Editing a nanobody against DndE

The starting design is a 120-residue nanobody set against DndE, an archaeal DNA sulfur modification protein. All structures and binding effects here are model predictions, and experiments might show something different.

Target: MESFNRIRISSDSTIKLRTLKTRTGLTPNLLCRIGLCYSLNKGPTPKGITEIDEEGQEFNRYTLTGQFDIYIIALIKQRCLIDEINPKSSFIEQFKLHLNNGIQLMYGRVRSLMDINNLLDDTK

Starting nanobody: DVQLVESGGGLVQAGGSLGLSCAASGTISNILLMGWYRQAPGKQREMVATSLKYGKTLYADSAKGRFTISRDNAKNTVYLQMNSLKPEDTAVYYCNYEKVDENNDWETYWGQGTQVTVSS

Predicted structure:
Amino acid sequence: MESFNRIRISSDSTIKLRTLKTRTGLTPNLLCRIGLCYSLNKGPTPKGITEIDEEGQEFNRYTLTGQFDIYIIALIKQRCLIDEINPKSSFIEQFKLHLNNGIQLMYGRVRSLMDINNLLDDTK
Amino acid sequence: DVQLVESGGGLVQAGGSLGLSCAASGTISNILLMGWYRQAPGKQREMVATSLKYGKTLYADSAKGRFTISRDNAKNTVYLQMNSLKPEDTAVYYCNYEKVDENNDWETYWGQGTQVTVSS
Repeated sequence: MESFNRIRISSDSTIKLRTLKTRTGLTPNLLCRIGLCYSLNKGPTPKGITEIDEEGQEFNRYTLTGQFDIYIIALIKQRCLIDEINPKSSFIEQFKLHLNNGIQLMYGRVRSLMDINNLLDDTK
Repeated sequence: DVQLVESGGGLVQAGGSLGLSCAASGTISNILLMGWYRQAPGKQREMVATSLKYGKTLYADSAKGRFTISRDNAKNTVYLQMNSLKPEDTAVYYCNYEKVDENNDWETYWGQGTQVTVSS
């Protein structure tokens, strides 16, 4: 079961997410959704990211994912299967890893709202 | 109806120390960060130190090793201990609280500021 109510990101991701909001004007929920999907599309999370702290912002998971919750669940399961990770045992961990990784990737690539479009070009 | 009240500012000689505090009046929950900013005349407001809810602290390079931030989550109070003060630390110091709302978005609160003056 992939049910959980809360998810917490790292302290570093929290500061970067605050910067991304300033750069783009997008809400934390939207930025997180975009970043999560971007990370899932890029591949497995980098080694070393597994030791990130959980001392940052806590999200209501269903507000975070919104109307895209079932699609996000499916994408995470698919990523797990591609990466030879058991989604039943690792789903929540993979959600956290890709969410933090997505924020890091966006921080390095997005300077303004218009740069969101460039994320799509990078994946194709 | 949430107000932030700073205290502890004043005049001090170079090399001296000051302790600042900031407390929230009223009911406030889910405070993500408590921090201190400062603004010298003619300069932009800059971050000095930030304390995240679960204990992580961040410092500006100019404050590292001299300033210590701490927070009391039960009292919604943040402190800044400033040691080895220099004339360039002279500024109005503002406390800043950021609360997370039900939509995962941020509400920002500022205090009115307290003057810190460091004489040479």

Numbering runs sequentially along each chain, without an antibody scheme. The binder's CDR1 lies against target Thr14, Arg18 and Gln57. CDR2 covers target Arg8, Ser11, Ile15 and Glu55, while CDR3 stretches from target Arg18 and Lys21 to Asn29 and the strand from Gln57 to Asn60. Each round edits the parent, the best binder so far.

Round 1. Tyr54 touches target Arg8 and Glu55, Lys56 touches target Ser11, and Asn104 hydrogen-bonds to target Asn29, Gln57 and Asn60. Would the binder bind better or worse after Tyr54 to Gln, Lys56 to Phe and Asn104 to Phe?

Prediction: Much worse. No reliable pose emerges. Phenylalanine cannot make Asn104's side-chain hydrogen bonds, a possible cause, though the three effects cannot be separated.

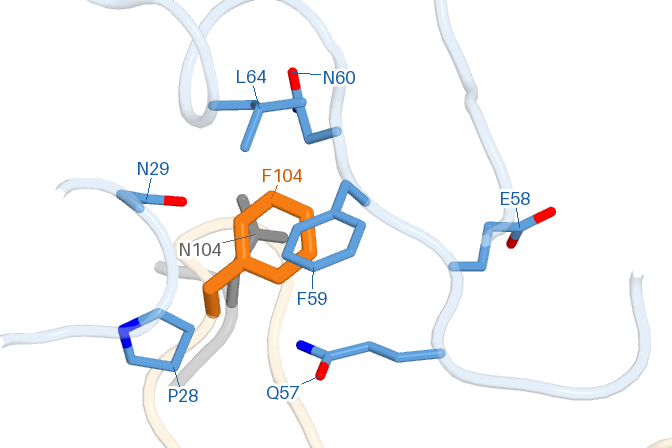
Asn104 to Phe, laid onto the parent's pose near target Asn29 and Phe59, with the old side chain gray, the new orange and target residues blue. Each close-up shows one of several predicted models, with close polar atoms joined by dashes; a bond that most other predictions lack is treated as absent in the text.

Round 2. Tyr54 packs against target Arg8 and Glu55 and hydrogen-bonds to that arginine. Does Tyr54 to Trp reduce the binder's hold?

Prediction: Yes, the hold is reduced. Tryptophan keeps the packing and reaches target Gly56, but loses the hydrogen bond. Extra ring surface seems a poor fit for this charged patch.

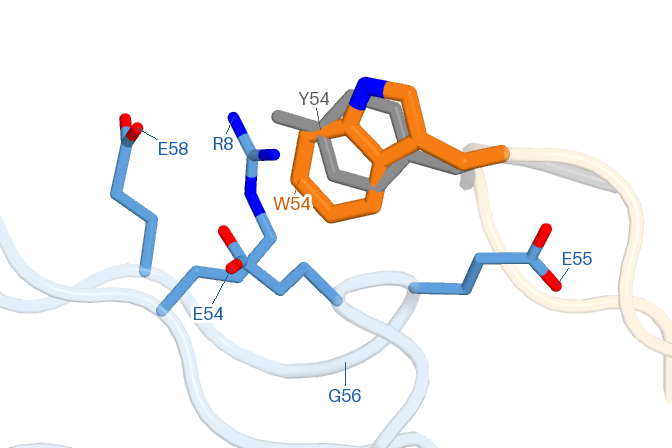
Tyr54 to Trp beside target Arg8, Glu55 and Gly56.

Round 3. Leu33 rests on target Arg18, Asn104 bonds to target Asn29 and the strand, and Asp105 forms a salt bridge with target Lys21. Weaker or stronger: the binder with Leu33 to Ser, Asn104 to Ser and Asp105 to Leu?

Prediction: Far weaker, with no dependable pose. Shortening two contact residues while removing a charge may strip away too much at once.

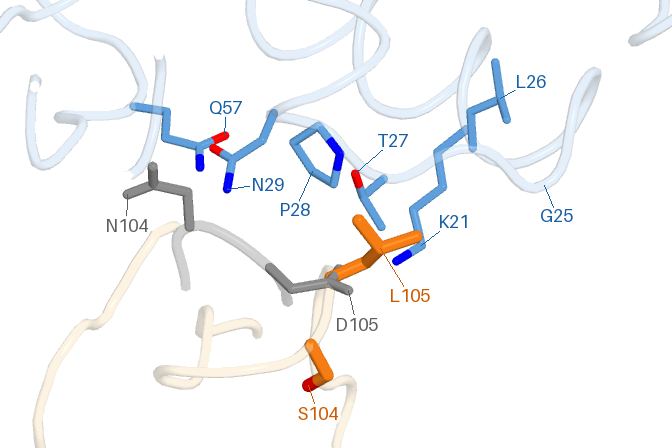
Asn104 to Ser and Asp105 to Leu, laid onto the parent's pose near target Lys21, Pro28 and Asn29.

Round 4. Leu52 touches target Ser11, Gly55 has no steady partner, and Asp105 pairs with target Lys21. Would Leu52 to Ile, Gly55 to Asp and Asp105 to Leu be a step backward?

Prediction: Yes, binding worsens greatly, and the binder's placement is uncertain. Losing the aspartate's charge could matter, as could losing glycine's flexibility; neither is tested alone.

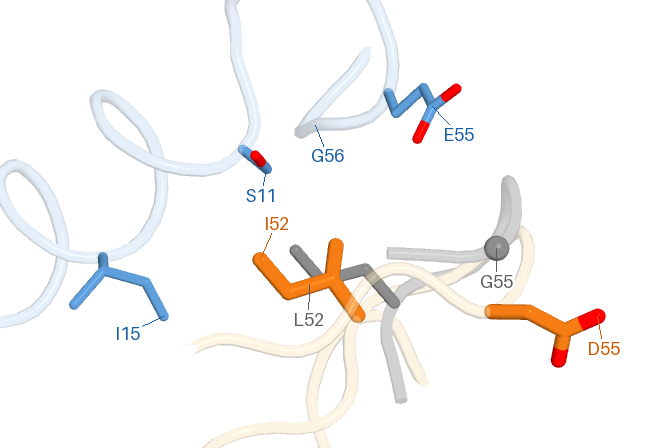
Leu52 to Ile and Gly55 to Asp near target Ser11, Ile15 and Glu55.

Round 5. Leu33 packs against target Arg18. How does Leu33 to Lys alter the interaction?

Prediction: It is sharply diminished, leaving no convincing pose. Leucine's compact, nonpolar shape probably suits the arginine's flank, and lysine gives that up while adding a like charge.

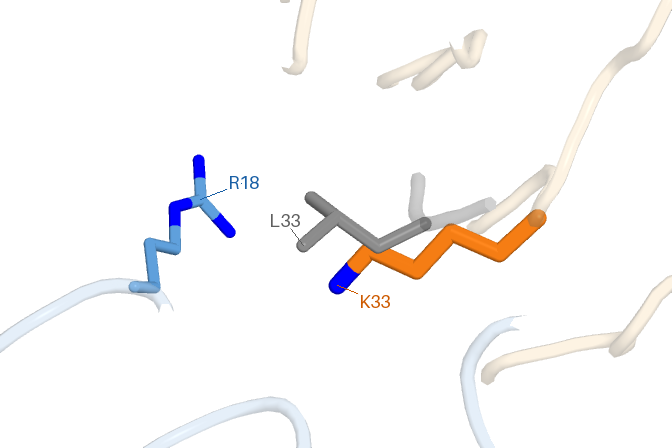
Leu33 to Lys beside target Arg18.

Round 6. Lys56 touches only target Ser11. Would the binder bind better or worse after Lys56 to Tyr?

Prediction: Better. Tyrosine keeps that contact and reaches target Ile15, which binder Leu52 now touches too. The ring probably covers this hydrophobic spot on the helix better than lysine does. Tyr56 is carried forward.

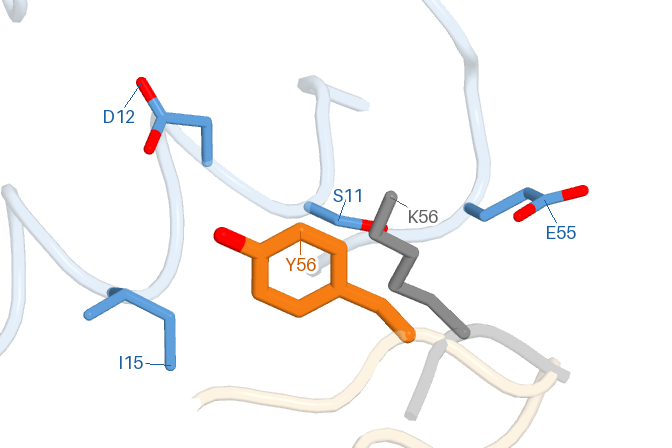
Lys56 to Tyr beside target Ser11, Asp12 and Ile15.

Round 7. Leu52 lies on target Ser11, Thr14 and Ile15, Glu98 pairs with target Arg18, and Asn104 bonds to target Asn29 and the strand. Do Leu52 to Arg, Glu98 to Tyr and Asn104 to Leu loosen the hold?

Prediction: Yes, severely. No pose can be trusted. Each edit changes the chemistry of an existing contact, so any could contribute.

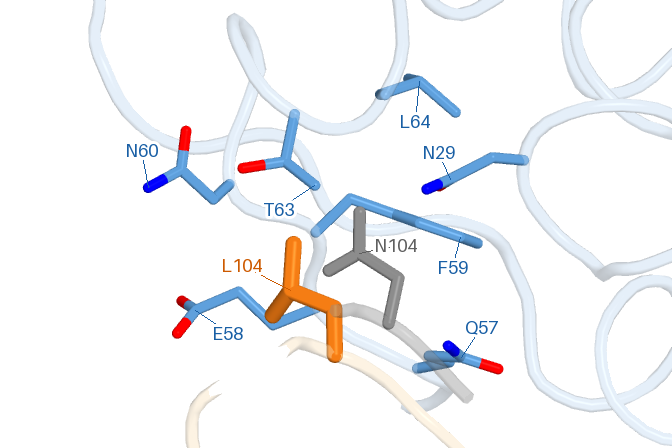
Asn104 to Leu, laid onto the parent's pose near target Asn29, Phe59 and Asn60.

Round 8. Asn104 packs against target Phe59 amid its hydrogen bonds to target Asn29, Gln57 and Asn60. Weaker or stronger: the binder with Asn104 to Leu alone?

Prediction: Far weaker, again without a reliable pose. Leucine is about asparagine's size but has no polar tip, suggesting that side-chain hydrogen bonding matters here. This edit could by itself account for round 7.

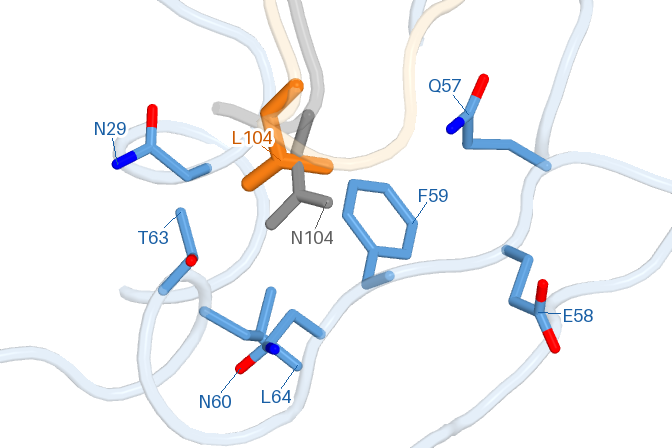
Asn104 to Leu beside target Asn29 and the strand from Gln57 to Asn60.

Round 9. In this parent, Tyr54 simply packs against target Arg8 and Glu55. Would Tyr54 to Arg be a step backward?

Prediction: No, more like standing still. Arginine forms a salt bridge with target Glu55 but sits near the positive target Arg8, so attraction and repulsion may cancel. Binder Asn104 also loses its bond to target Asn60. The parent stays.

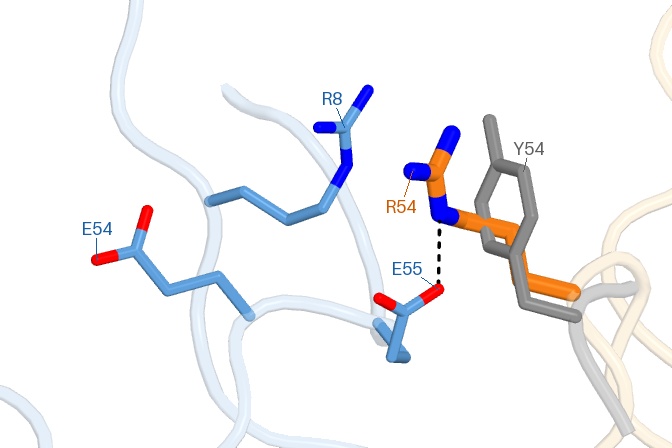
Tyr54 to Arg beside target Arg8 and Glu55.

Round 10. Lys53 has no steady contact, Tyr56 covers target Ser11 and Ile15, and Asn103 bonds through its backbone to target Asn29. How do Lys53 to Ile, Tyr56 to Lys and Asn103 to Asp alter the interaction?

Prediction: It is diminished. Ile53 only grazes target Glu55 and Gly56, Asp103 keeps the backbone bond, and Lys56 misses target Ile15. Undoing round 6 is a likely contributor.

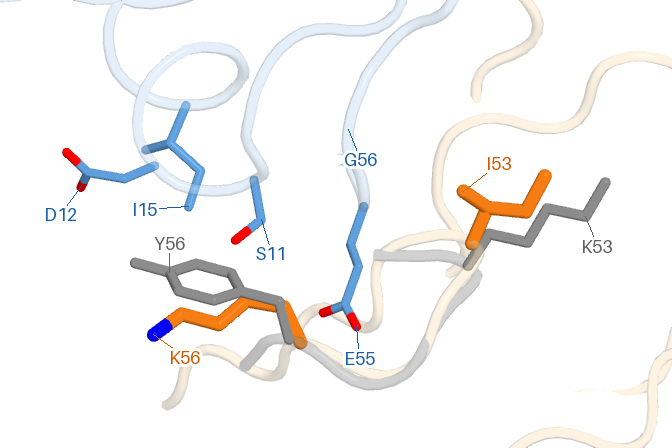
Tyr56 to Lys and Lys53 to Ile near target Ser11, Ile15 and Glu55.

Round 11. Asn104 sits between target Asn29 and the strand, bonding to both. Would the binder bind better or worse after Asn104 to Asp?

Prediction: Better. Aspartate keeps the contacts with target Gln57, Phe59 and Asn60 and trades target Asn29 for a hydrogen bond to target Thr63. A similarly shaped but stronger acceptor plausibly suits this site. At target Arg18, binder Thr50 gains a hydrogen bond while Glu98 loses its salt bridge. Asp104 is carried forward.

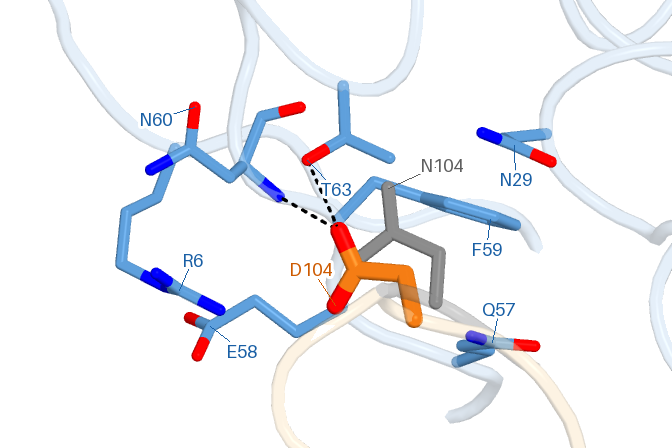
Asn104 to Asp near target Asn29, Phe59, Asn60 and Thr63.

Round 12. Glu98 now has no steady target contact. Does Glu98 to Asp reduce the hold?

Prediction: Yes, the hold is reduced. Asp98 forms a salt bridge with target Arg18, and binder Tyr56 bonds to target Asp12, but Thr50 loses its bond to the arginine. These contacts do not clearly explain the decline.

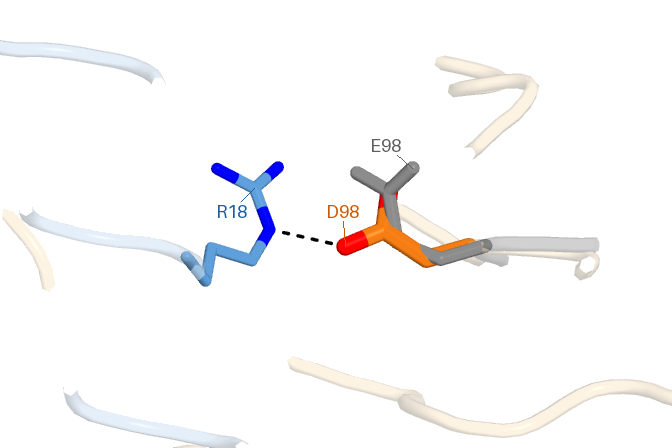
Glu98 to Asp beside target Arg18.

Round 13. Leu32 packs against target Thr14 and Gln57. Weaker or stronger: the binder with Leu32 to Arg?

Prediction: Much weaker, with no settled pose. A long, charged side chain may not fit this spot between the target's helix and strand.

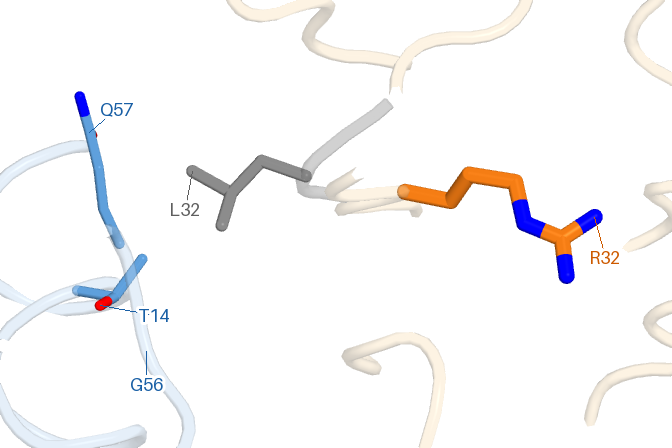
Leu32 to Arg beside target Thr14 and Gln57.

Round 14. Tyr54 touches target Arg8 and Glu55, Tyr56 touches target Ser11, and Glu98 has no steady partner. Would Tyr54 to Lys, Tyr56 to Lys and Glu98 to Asp be a step backward?

Prediction: Yes, binding worsens. Lys54 merely brushes target Glu55, Lys56 keeps target Ser11, and Asp98 pairs with target Arg18. Binder Leu32 loses target Gln57, and Thr50 loses the arginine. The edits at 56 and 98 each match the less favored option from an earlier round, so Lys54's share is unclear.

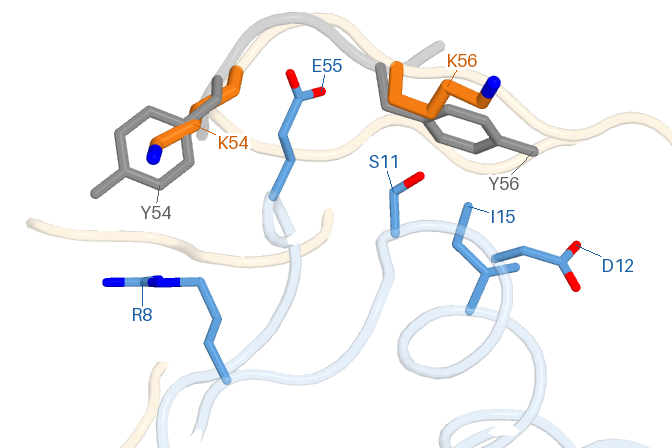
Tyr56 to Lys and Tyr54 to Lys near target Arg8, Ser11 and Glu55.

Round 15. Asp104 packs against target Phe59 and bonds to target Gln57, Asn60 and Thr63. How does Asp104 to His alter the interaction?

Prediction: It is greatly diminished. Histidine bonds to the backbone of target Glu58 and Asn60 but loses the hydrogen bonds to target Gln57 and Thr63. Polarity alone seems insufficient; the ring may be too bulky.

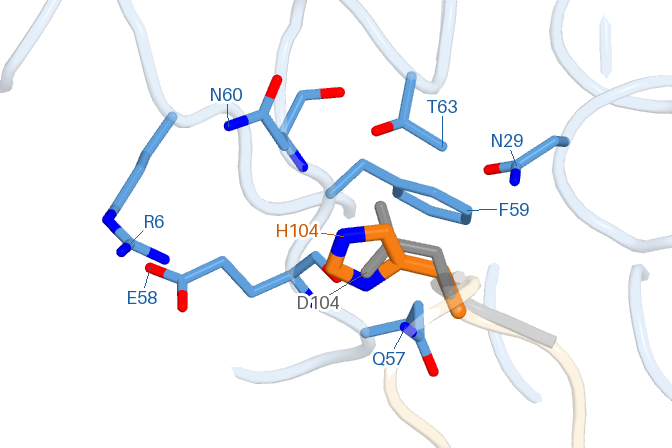
Asp104 to His beside target Gln57, Glu58, Asn60 and Thr63.

Round 16. Leu32 still rests against target Thr14 and Gln57. Would the binder bind better or worse after Leu32 to Tyr?

Prediction: Much worse, with no credible pose. Tyrosine and arginine differ in chemistry but are both larger than leucine, which points to limited room.

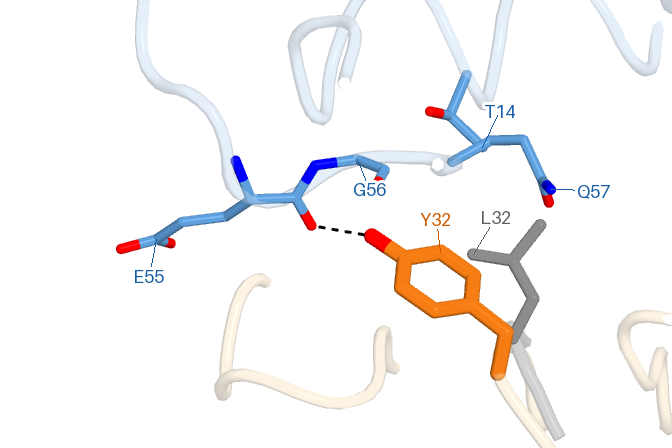
Leu32 to Tyr beside target Thr14, Gly56 and Gln57.

Round 17. Leu33 lies against target Arg18. Does Leu33 to His loosen the hold?

Prediction: Yes, greatly. Histidine still touches target Arg18, which even gains bonds to binder Asn96 and Glu98, so the contacts do not explain the loss. Together with round 5, this suggests a preference for a nonpolar side chain.

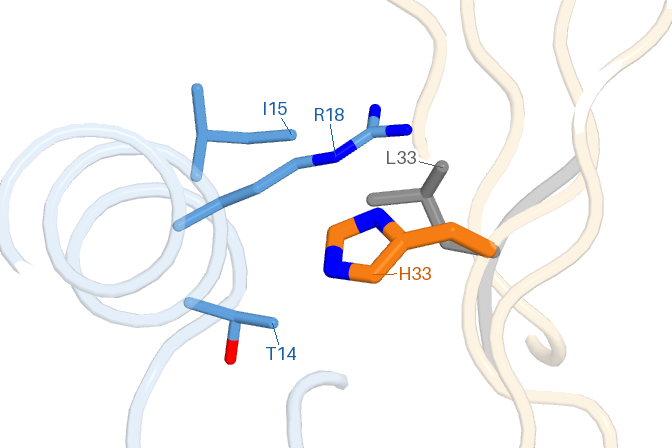
Leu33 to His near target Thr14, Ile15 and Arg18.

Round 18. Tyr54 touches target Arg8 and Glu55, Glu98 has no steady partner, and Trp106 lies against target Leu17, Arg18, Pro28 and Gln57, hydrogen-bonding to the glutamine. Weaker or stronger: the binder with Tyr54 to Asn, Glu98 to Asp and Trp106 to Thr?

Prediction: Stronger, and the pose shifts. Asn54 hydrogen-bonds to target Ser11 and Glu55, Asp98 pairs with target Arg18, and Thr106 bonds to target Lys21 while touching target Pro28. Binder Tyr37, in the framework, meets target Arg18 and Thr22, while Asp104 loses its bond to target Thr63. Removing tryptophan's bulk may let the binder reseat, but no single edit can take the credit, and Asp98 alone was unfavorable. All three are kept.

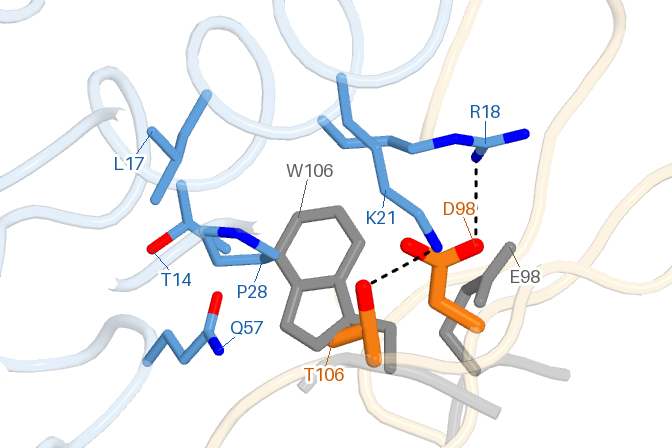
Trp106 to Thr and Glu98 to Asp near target Arg18, Lys21, Pro28 and Gln57.

The best design overall carries Tyr54 to Asn, Lys56 to Tyr, Glu98 to Asp, Asn104 to Asp and Trp106 to Thr. It is predicted to bind far better than the start, with a confidently modelled interface.

Final nanobody: DVQLVESGGGLVQAGGSLGLSCAASGTISNILLMGWYRQAPGKQREMVATSLKNGYTLYADSAKGRFTISRDNAKNTVYLQMNSLKPEDTAVYYCNYDKVDENDDTETYWGQGTQVTVSS

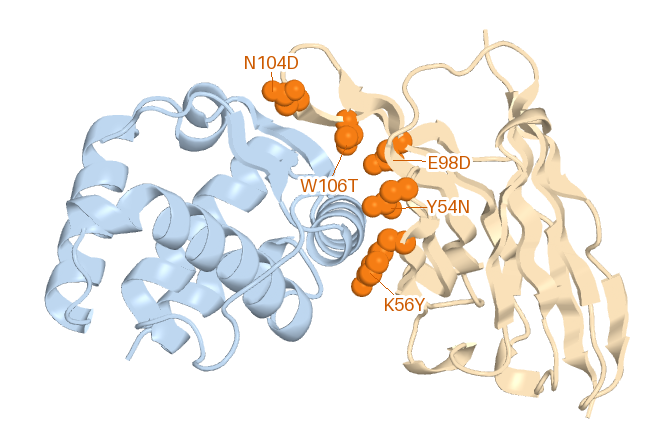
The final complex, with the target pale blue, the binder pale orange and side chains that differ from the start as orange spheres.

What does this target want from a binder? The predictions favor a small hydrogen-bond acceptor at binder position 104, against the strand from target Gln57 to Asn60: aspartate best, then asparagine. Along the target's helix, they favor leucine at binder 32 and 33, against target Thr14 and Arg18, and tyrosine at binder 56, beside Leu52 and over target Ser11 and Ile15. Small polar residues at binder 54, 98 and 106, meeting target Glu55, Arg18 and Lys21 respectively, are favored as a set.

The predictions argue against leucine or histidine at binder 104, larger residues at 32, lysine or histidine at 33, tryptophan at 54 and lysine at 56. They also caution against choosing an edit for its salt bridge alone, since neither the one at 54 nor the one at 98 improves computed binding by itself.